Designing a nanobody against a Pseudonocardia dihydrolipoamide acyltransferase

The target is the dihydrolipoamide acyltransferase component of the branched-chain alpha-keto acid dehydrogenase complex from Pseudonocardia, or possibly one domain of it.

Target sequence: MSTDIVMPQLGLTMETGILTGWLVQEGATVAQDDPVAEISTDKVEHELVAPADGVITILRPADDEAELPVGTVLARLN

Starting nanobody, numbered sequentially along the chain: QVQLQESGGGLVQPGGSLRLSCAASGRTFSTLAMGWFRQAPGKGREFVASIDGNGDSTDYTDSVKGRFTISRDNAKNTMYLQMNNLKPEDTATYYCARGNYPIPSVLESNYYHWGQGTQVTVSS

The predicted pose of the binder on its target:
């Protein structure tokens, strides 16, 4: 079964976030809670972690200038 | 994988109180946002309360503000929901959930791990 890693709600009123970096490479094997991406809200960067063990497929490039809606699929774990 | 187990549900009269617990087990090295959701029979699952990874920021759905308090004890890997002044409309299965990010969310889709649920019934 696959798991989508999405742009989370980045505060109780925010509707977009910025994917600023990937911390793993396409096709990497990751474990639950491994840091996989950096995201930004209101100029504060935080790490998203893997929600499960698996192999990551990256679906969106990091782009400091692109605001992505909450719910945008960023990657998939299989 | 992390596993979540709710406890503390039961039958209570209107105006009563219950305290729900959500114990996390398995590999849980990160302090991530958690939340409570509830589902009444025949209805969709709805947001109740959320708490950030450190316990500093909380939010509540309007119908429970002032009556419910979410908290967490990270040393015990446990989150709590204190429910006071319970009403018949609070009757539901209550689920705890854990995200992959430290900031809380009202959106069900931001939570990746879910407990099996505990029943709360408020009835005279």
């Amino acid at each position: 079964m696959s798991t989508d890693i999405v742009m989370p709600q980045l505060g109780l009123t925010m509707e977009t976030g910025i994917l600023t970096g990937w911390l793993v490479q396409e096709g990497a094997t990751v474990a639950q809670d491994d840091p996989v991406a950096e995201i930004s809200t209101d100029k504060v960067e935080h790490e998203l972690v893997a929600p499960a063990d698996g192999v990551i497929t990256i679906l969106r490039p990091a782009d400091d200038e692109a605001e992505l809606p909450v719910g945008t699929v960023l990657a998939r774990l299989n | 994988q992390v596993q979540l187990q709710e406890s503390g549900g039961g039958l209570v009269q209107p105006g009563g109180s219950l305290r729900l617990s959500c114990a996390a087990s398995g590999r849980t090295f990160s302090t991530l946002a958690m939340g409570w959701f509830r589902q009444a029979p025949g209805k969709g699952r709805e947001f109740v309360a959320s708490i950030d990874g450190n316990g500093d920021s909380t939010d509540y759905t309007d119908s429970v503000k002032g009556r419910f308090t979410i908290s967490r004890d990270n040393a015990k890997n446990t989150m709590y929901l204190q429910m006071n002044n319970l009403k018949p409309e609070d009757t539901a299965t209550y689920y705890c959930a854990r995200g992959n990010y430290p900031i809380p969310s009202v959106l069900e889709s931001n939570y990746y791990h879910w407990g099996q649920g505990t029943q709360v019934t408020v009835s005279s």

All the structures and binding outcomes here come from computation, and none has been measured.

1. The first trial changes the binder's arginine 27 to glutamine, and the variant is predicted to bind far worse. Arg27, in CDR1, lies against the target's Ala31 and Gln32, hydrogen bonds with Gln32 and forms a salt bridge with Asp53. Glutamine is shorter and neutral, but the variant cannot be placed reliably on the target, so it is unclear which difference matters. The starting design remains the reference, the best design so far.

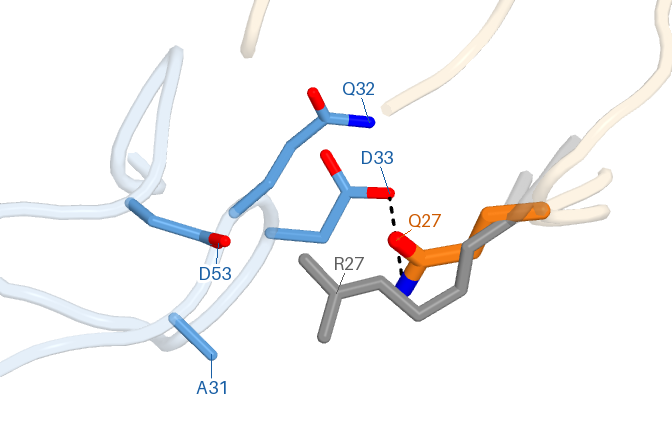
Arginine 27 to glutamine, with the old side chain in gray, the new one in orange and the target's Ala31, Gln32, Asp33 and Asp53 in blue. Each close-up shows one of several predicted models, with close polar atoms joined by dashes; the discussion ignores those that don't recur across predictions.

2. Changing serine 105 to alanine, in CDR3, puts the design far behind in the prediction. Ser105 hydrogen bonds to the target's Gln9, and alanine lacks the hydroxyl for that. The model finds no dependable binding position, which leaves the cause open. The reference is unchanged.

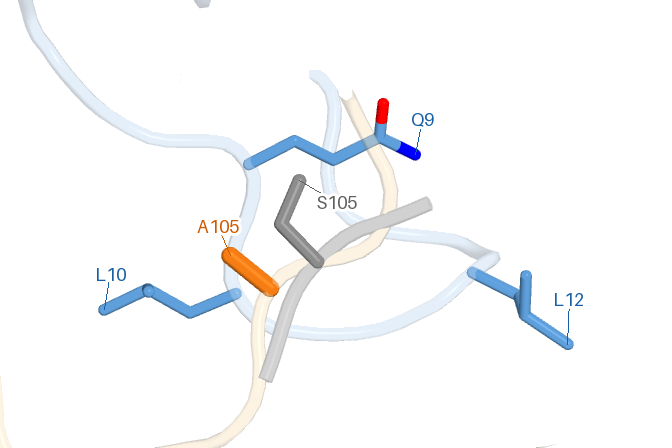
Serine 105 to alanine, beside the target's Gln9, Leu10 and Leu12.

3. This trial pairs tyrosine 101 to histidine with serine 105 to alanine, and predicted affinity is higher. Tyr101, in CDR3, spreads across the target's Pro8, Leu10, Ile39, His46, Glu47 and Leu48, whereas the smaller histidine rests only on Leu10. Ala105 just grazes the stretch from Gln9 to Gly11.

The gains appear nearby. The binder's Pro104 makes a backbone-to-backbone hydrogen bond with the target's Gly11, while Val106 now bonds to the backbone of Gln9 and nestles against that residue. Since Ala105 alone fares badly, histidine makes the difference in this setting, perhaps by letting the loop settle along the target's main chain. Both replacements enter the reference.

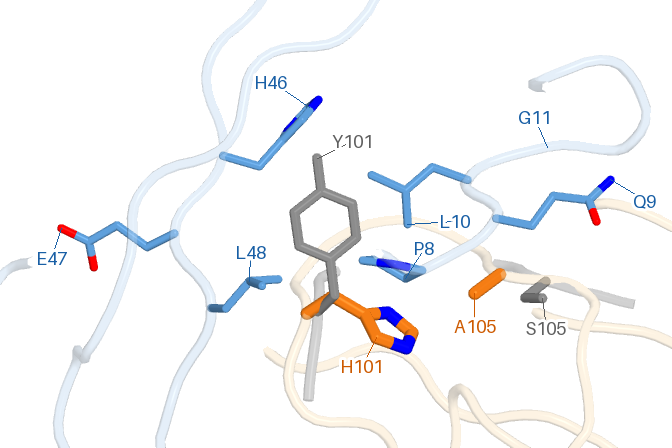
Tyrosine 101 to histidine and serine 105 to alanine, with the target's Pro8 to Gly11 and His46 to Leu48.

4. With arginine 98 changed to asparagine, the design is predicted to bind worse. Arg98, at the base of CDR3, forms a salt bridge with the target's Asp33. Short, neutral asparagine makes no lasting contact, and the bond between the binder's Pro104 and the target's Gly11 also disappears. The charge pair probably helps anchor the loop, and Arg98 stays.

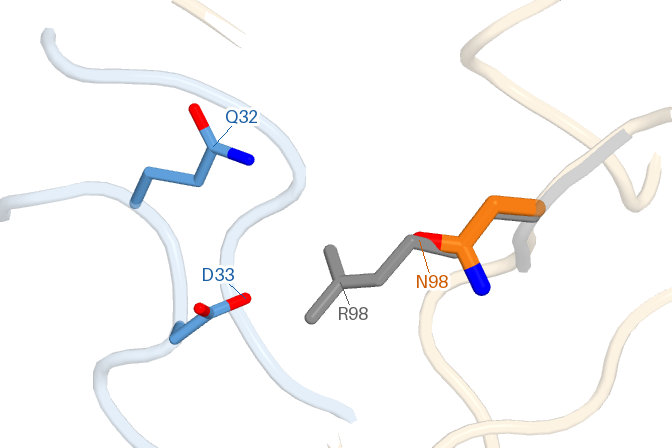
Arginine 98 to asparagine, near the target's Gln32 and Asp33.

5. Next comes asparagine 100 to phenylalanine, for which predicted affinity is much lower. Asn100, in CDR3, sits against Val49 on a target strand and hydrogen bonds to its backbone through both main chain and side chain. A phenyl ring cannot make the side-chain bond and may be too bulky for such a close approach. No convincing complex emerges, and the replacement is dropped.

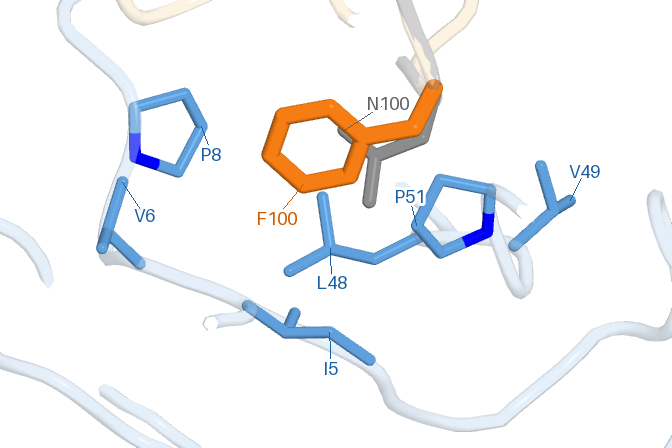
Asparagine 100 to phenylalanine, with the target's Pro8, Leu48, Val49 and Pro51 among the residues shown.

6. The replacement of isoleucine 103 to valine comes out ahead in the prediction. Both side chains at this CDR3 position lean on the target's Leu10 and His46, so the contacts do not explain the gain. Valine keeps the branched, hydrophobic shape with one carbon fewer and may simply fit more easily. Val103 joins the reference.

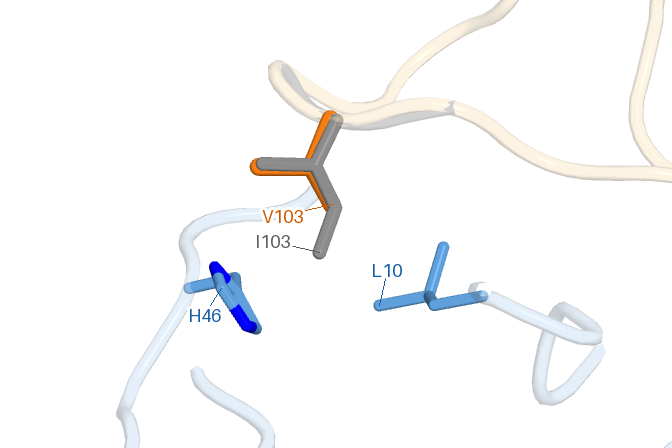
Isoleucine 103 to valine, beside the target's Leu10 and His46.

7. Two replacements go in together, leucine 32 to isoleucine and proline 104 to leucine, and the pair is predicted to bind far worse. In the reference, Leu32 of CDR1 rests on the target's Val49, while Pro104 lies lightly along Gln9 to Gly11. Isoleucine branches closer to the backbone, and losing proline frees up the CDR3 loop. Either could disturb the fit, but the variant has no reliable placement and the effects cannot be separated. Neither is kept.

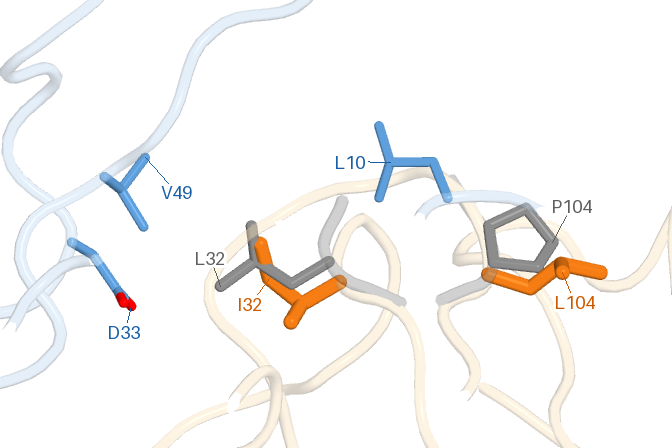
Leucine 32 to isoleucine and proline 104 to leucine, with the target's Leu10, Asp33 and Val49.

8. Changing aspartate 59 to asparagine, in CDR2, leaves predicted affinity much lower. Asp59 only brushes the target's Gly11 and Leu12, and asparagine brushes just Gly11. Elsewhere, the binder's Pro102 loses contact with the target's His46. These small shifts hardly account for so large a drop, though the charge might help position the binder's own loops. Asp59 is retained.

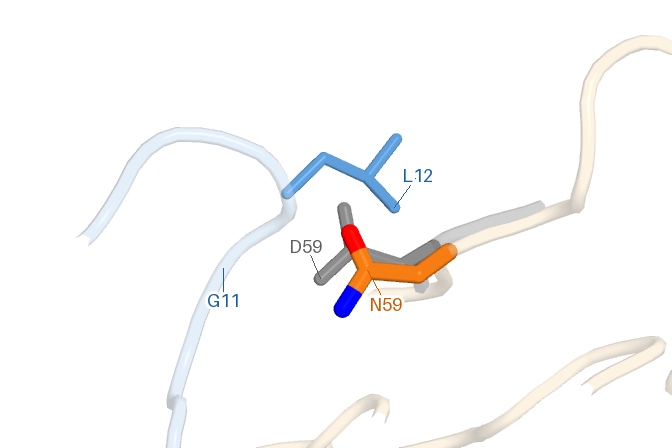
Aspartate 59 to asparagine, near the target's Gly11 and Leu12.

9. This trial combines valine 106 to tyrosine with tyrosine 112 to arginine, and it falls far behind in the prediction. Both CDR3 residues are well engaged in the reference. Val106 pairs its backbone with the target's Gln9 and fits against Gln9, Gly11 and Leu12. Tyr112 lies on Thr3 and Pro51 and hydrogen bonds to the backbone of Asp4 and Val6. A large ring may crowd the first site, and a flexible, charged chain may fill the second poorly. The model cannot settle on a complex, neither replacement can be singled out, and both are discarded.

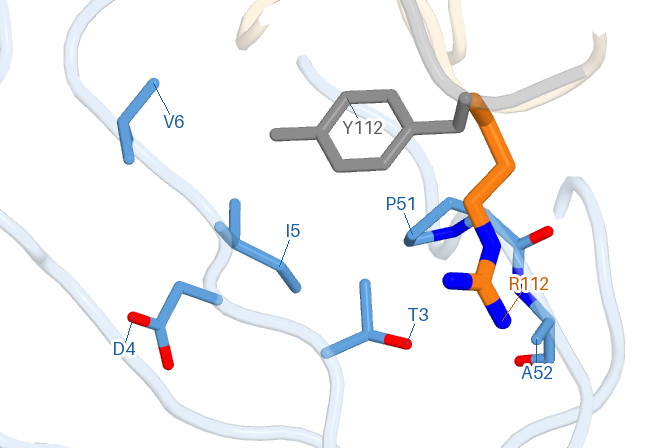
Tyrosine 112 to arginine, with the variant laid onto the earlier design's pose near the target's Thr3 to Val6, Pro51 and Ala52.

10. On its own, tyrosine 112 to asparagine is predicted to bind much worse, again without a trustworthy placement. Asparagine can form hydrogen bonds, but it lacks the ring that covers the target's Thr3 and Pro51, and it is probably too short to reach the backbone of Asp4 and Val6. The site seems to suit a long aromatic side chain with a polar tip. The reference keeps Tyr112.

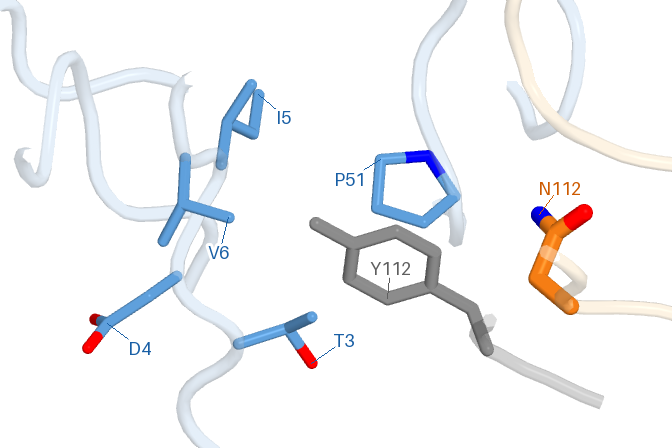
Tyrosine 112 to asparagine, with the target's Thr3 to Val6 and Pro51.

11. Arginine 98 to asparagine returns alongside valine 103 to threonine, and predicted affinity is far lower. Asn98 again gives up the salt bridge with the target's Asp33. Thr103 keeps valine's contacts with Leu10 and His46 and adds a hydrogen bond to His46, while the binder's Pro102 slips off that residue. The new bond evidently does not rescue the pair. A hydroxyl beside Leu10 may carry its own cost, but threonine is never tried alone. The reference stands.

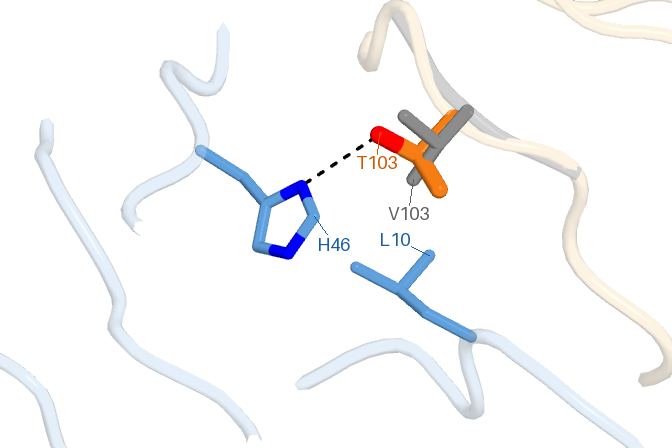
Valine 103 to threonine, beside the target's Leu10 and His46.

12. Changing asparagine 100 to serine together with histidine 101 to tyrosine puts the design far behind in the prediction. Serine may be too short to reproduce the side-chain bond from Asn100 to the backbone of the target's Val49. Tyrosine brings back a larger ring where His101 meets Leu10, recreating the Tyr101 and Ala105 combination of trial 2. Either could be responsible, and there is no dependable complex to inspect. Both are set aside.

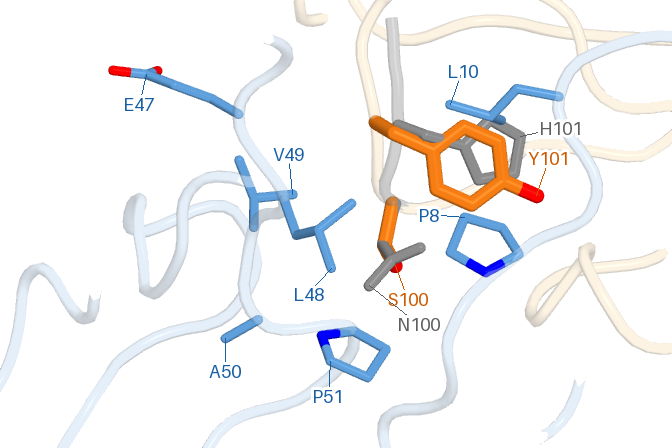
Asparagine 100 to serine and histidine 101 to tyrosine, with the target's Pro8, Leu10 and Glu47 to Pro51.

13. With phenylalanine 29 changed to asparagine, in CDR1, the design is predicted to bind better. Phe29 has no consistent contact with the target, whereas Asn29 sits against Asp33 and hydrogen bonds to it. An amide is a natural partner for a carboxylate, and it plausibly complements the salt bridge that the binder's Arg98 makes to the same residue. Asn29 is carried forward.

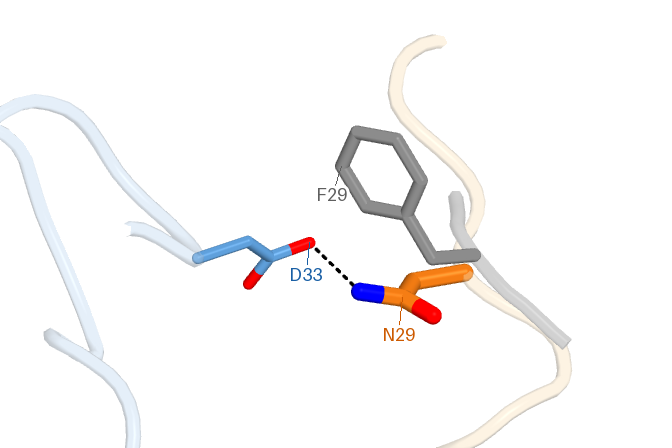
Phenylalanine 29 to asparagine, next to the target's Asp33.

14. For asparagine 110 to aspartate, in CDR3, predicted affinity is higher. Old and new side chains both rest on the target's Pro8 and hydrogen bond to the backbone of Gln9, so the contacts alone give no reason. One possibility is that a charged carboxylate accepts a stronger bond from the backbone NH than a neutral amide does. Asp110 becomes part of the reference.

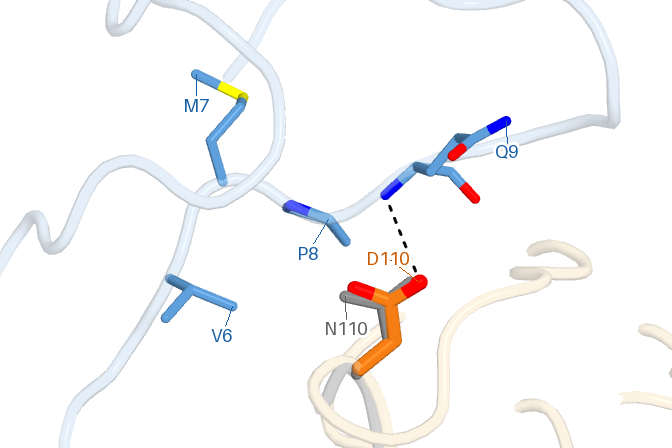
Asparagine 110 to aspartate, along the target's Val6 to Gln9.

15. The replacement of proline 102 to phenylalanine comes out about level in the prediction. Pro102, in CDR3, touches the target's His46, while the new ring finds no steady partner. The binder's Asn29 loses Asp33 and its Leu32 loses Val49, but its Ser30 now meets Asp33 and its Asp59 meets Leu12. These gains and losses may roughly cancel. With no advantage to phenylalanine, the reference keeps proline.

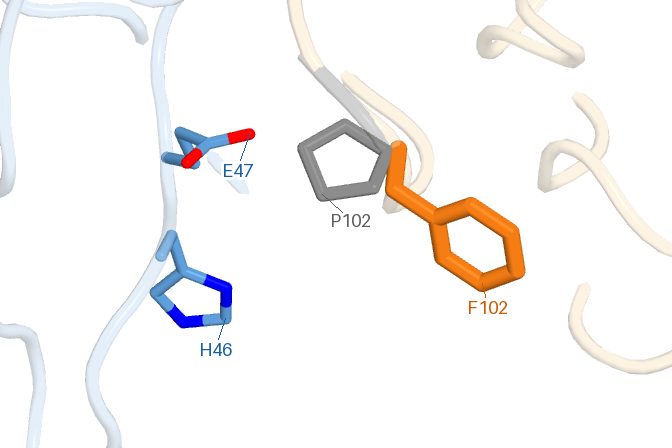
Proline 102 to phenylalanine, near the target's His46 and Glu47.

16. Changing aspartate 110 to serine gives a design that is predicted to bind worse. Serine still touches the target's Pro8 but no longer bonds to the backbone of Gln9. Further along the loop, the binder's Pro102 leaves His46 and its Pro104 loses the bond to Gly11. Asparagine and aspartate both reach Gln9, which suggests that length matters here as well as charge. Asp110 stays.

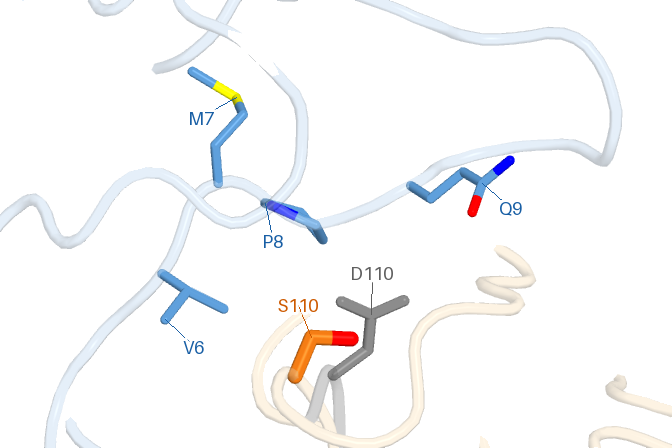
Aspartate 110 to serine, along the target's Val6 to Gln9.

17. This trial takes alanine 105 to serine, the starting residue, and predicted affinity is much lower. Serine merely skims the target's Gln9 and does not recover its original hydrogen bond. The binder's His101 gains contact with Leu48, but the Pro104 bond to Gly11, the Pro102 contact with His46 and the Asn29 bond to Asp33 all go. The preference at 105 seems to depend on its neighbours: serine is favored in the starting loop with Tyr101, and alanine in this one with His101. The reference keeps alanine.

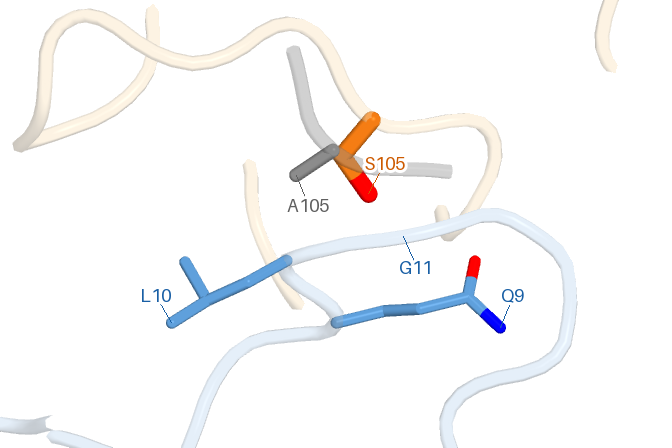
Alanine 105 to serine, beside the target's Gln9, Leu10 and Gly11.

18. With arginine 27 changed to tyrosine, predicted affinity is about the same. The salt bridge to the target's Asp53 and the backbone bond to Gln32 give way to glancing contact with Gln32 and Asp33. The binder's Asn29 also loses its bond to Asp33, while its Tyr112 gains contact with Ile5. The salt bridge therefore looks dispensable here. Glutamine's poor showing in trial 1 may reflect its smaller size or the different design around it. Arg27 remains in the reference.

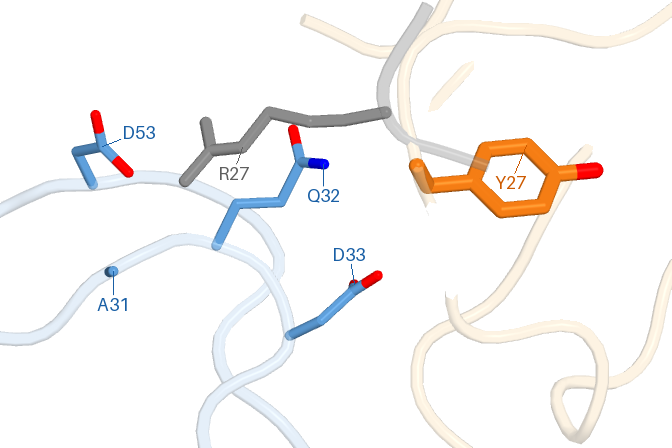
Arginine 27 to tyrosine, with the target's Ala31, Gln32, Asp33 and Asp53.

19. The replacement of leucine 107 to phenylalanine, in CDR3, lands far behind in the prediction. The ring keeps leucine's contact with the target's Gln9 and reaches Val70 too, and the binder's His101 picks up Leu48. However, Pro104 loses its bond to the target's Gly11, Pro102 leaves His46 and Asn29 no longer sits snugly against Asp33. The extra bulk may lever the loop out of position. Leu107 is kept.

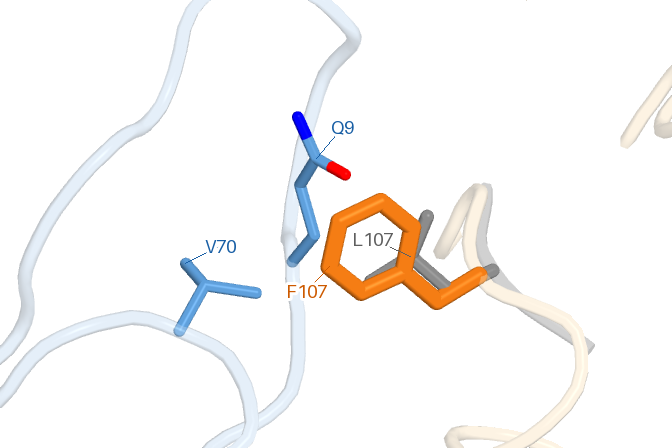
Leucine 107 to phenylalanine, with the target's Gln9 and Val70.

The best design overall is the reference from trial 14, which carries Asn29, His101, Val103, Ala105 and Asp110. It is predicted to bind far better than the starting nanobody, and its interface is modelled with confidence.

Final sequence: QVQLQESGGGLVQPGGSLRLSCAASGRTNSTLAMGWFRQAPGKGREFVASIDGNGDSTDYTDSVKGRFTISRDNAKNTMYLQMNNLKPEDTATYYCARGNHPVPAVLESDYYHWGQGTQVTVSS

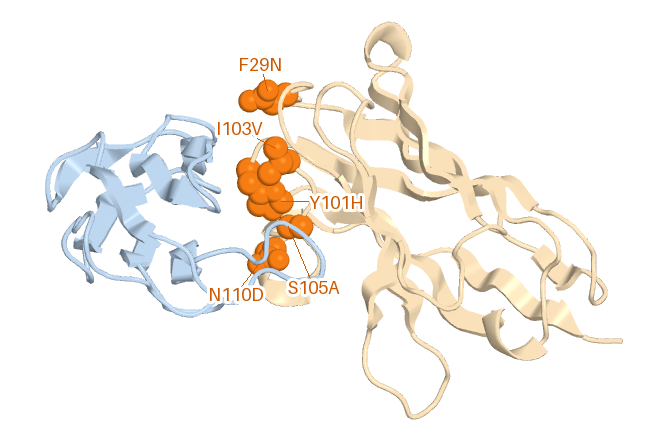
The whole final complex, with the target in pale blue, the binder in pale orange and the side chains that differ from the start as orange spheres.

Against this target, the predictions favor a CDR3 that lies close along exposed backbone. The binder's Pro104 and Val106 pair with the main chain of the target's Gly11 and Gln9, and Asp110 reaches the Gln9 backbone with its carboxylate. The binder's Asn100 holds the target's Val49 through a small amide and its own main chain, while Tyr112 offers a ring to Thr3 and Pro51 and a hydroxyl to the nearby backbone.

Around the target's loop from Pro8 to Leu12, modest side chains do best in the predictions: histidine at 101 together with alanine at 105, valine at 103 and leucine at 107. The target's Asp33 is best met by a positive charge at binder position 98 and a hydrogen-bond donor at 29. Positions 27 and 102 show some latitude, accepting tyrosine and phenylalanine respectively.

The predictions argue against phenylalanine at 100 or 107, short side chains that lose the backbone bonds at 110 or 112, and neutralizing Arg98 or Asp59. They also caution against adding contacts for their own sake, since a new contact can come at the expense of the loop's fit along the target's backbone.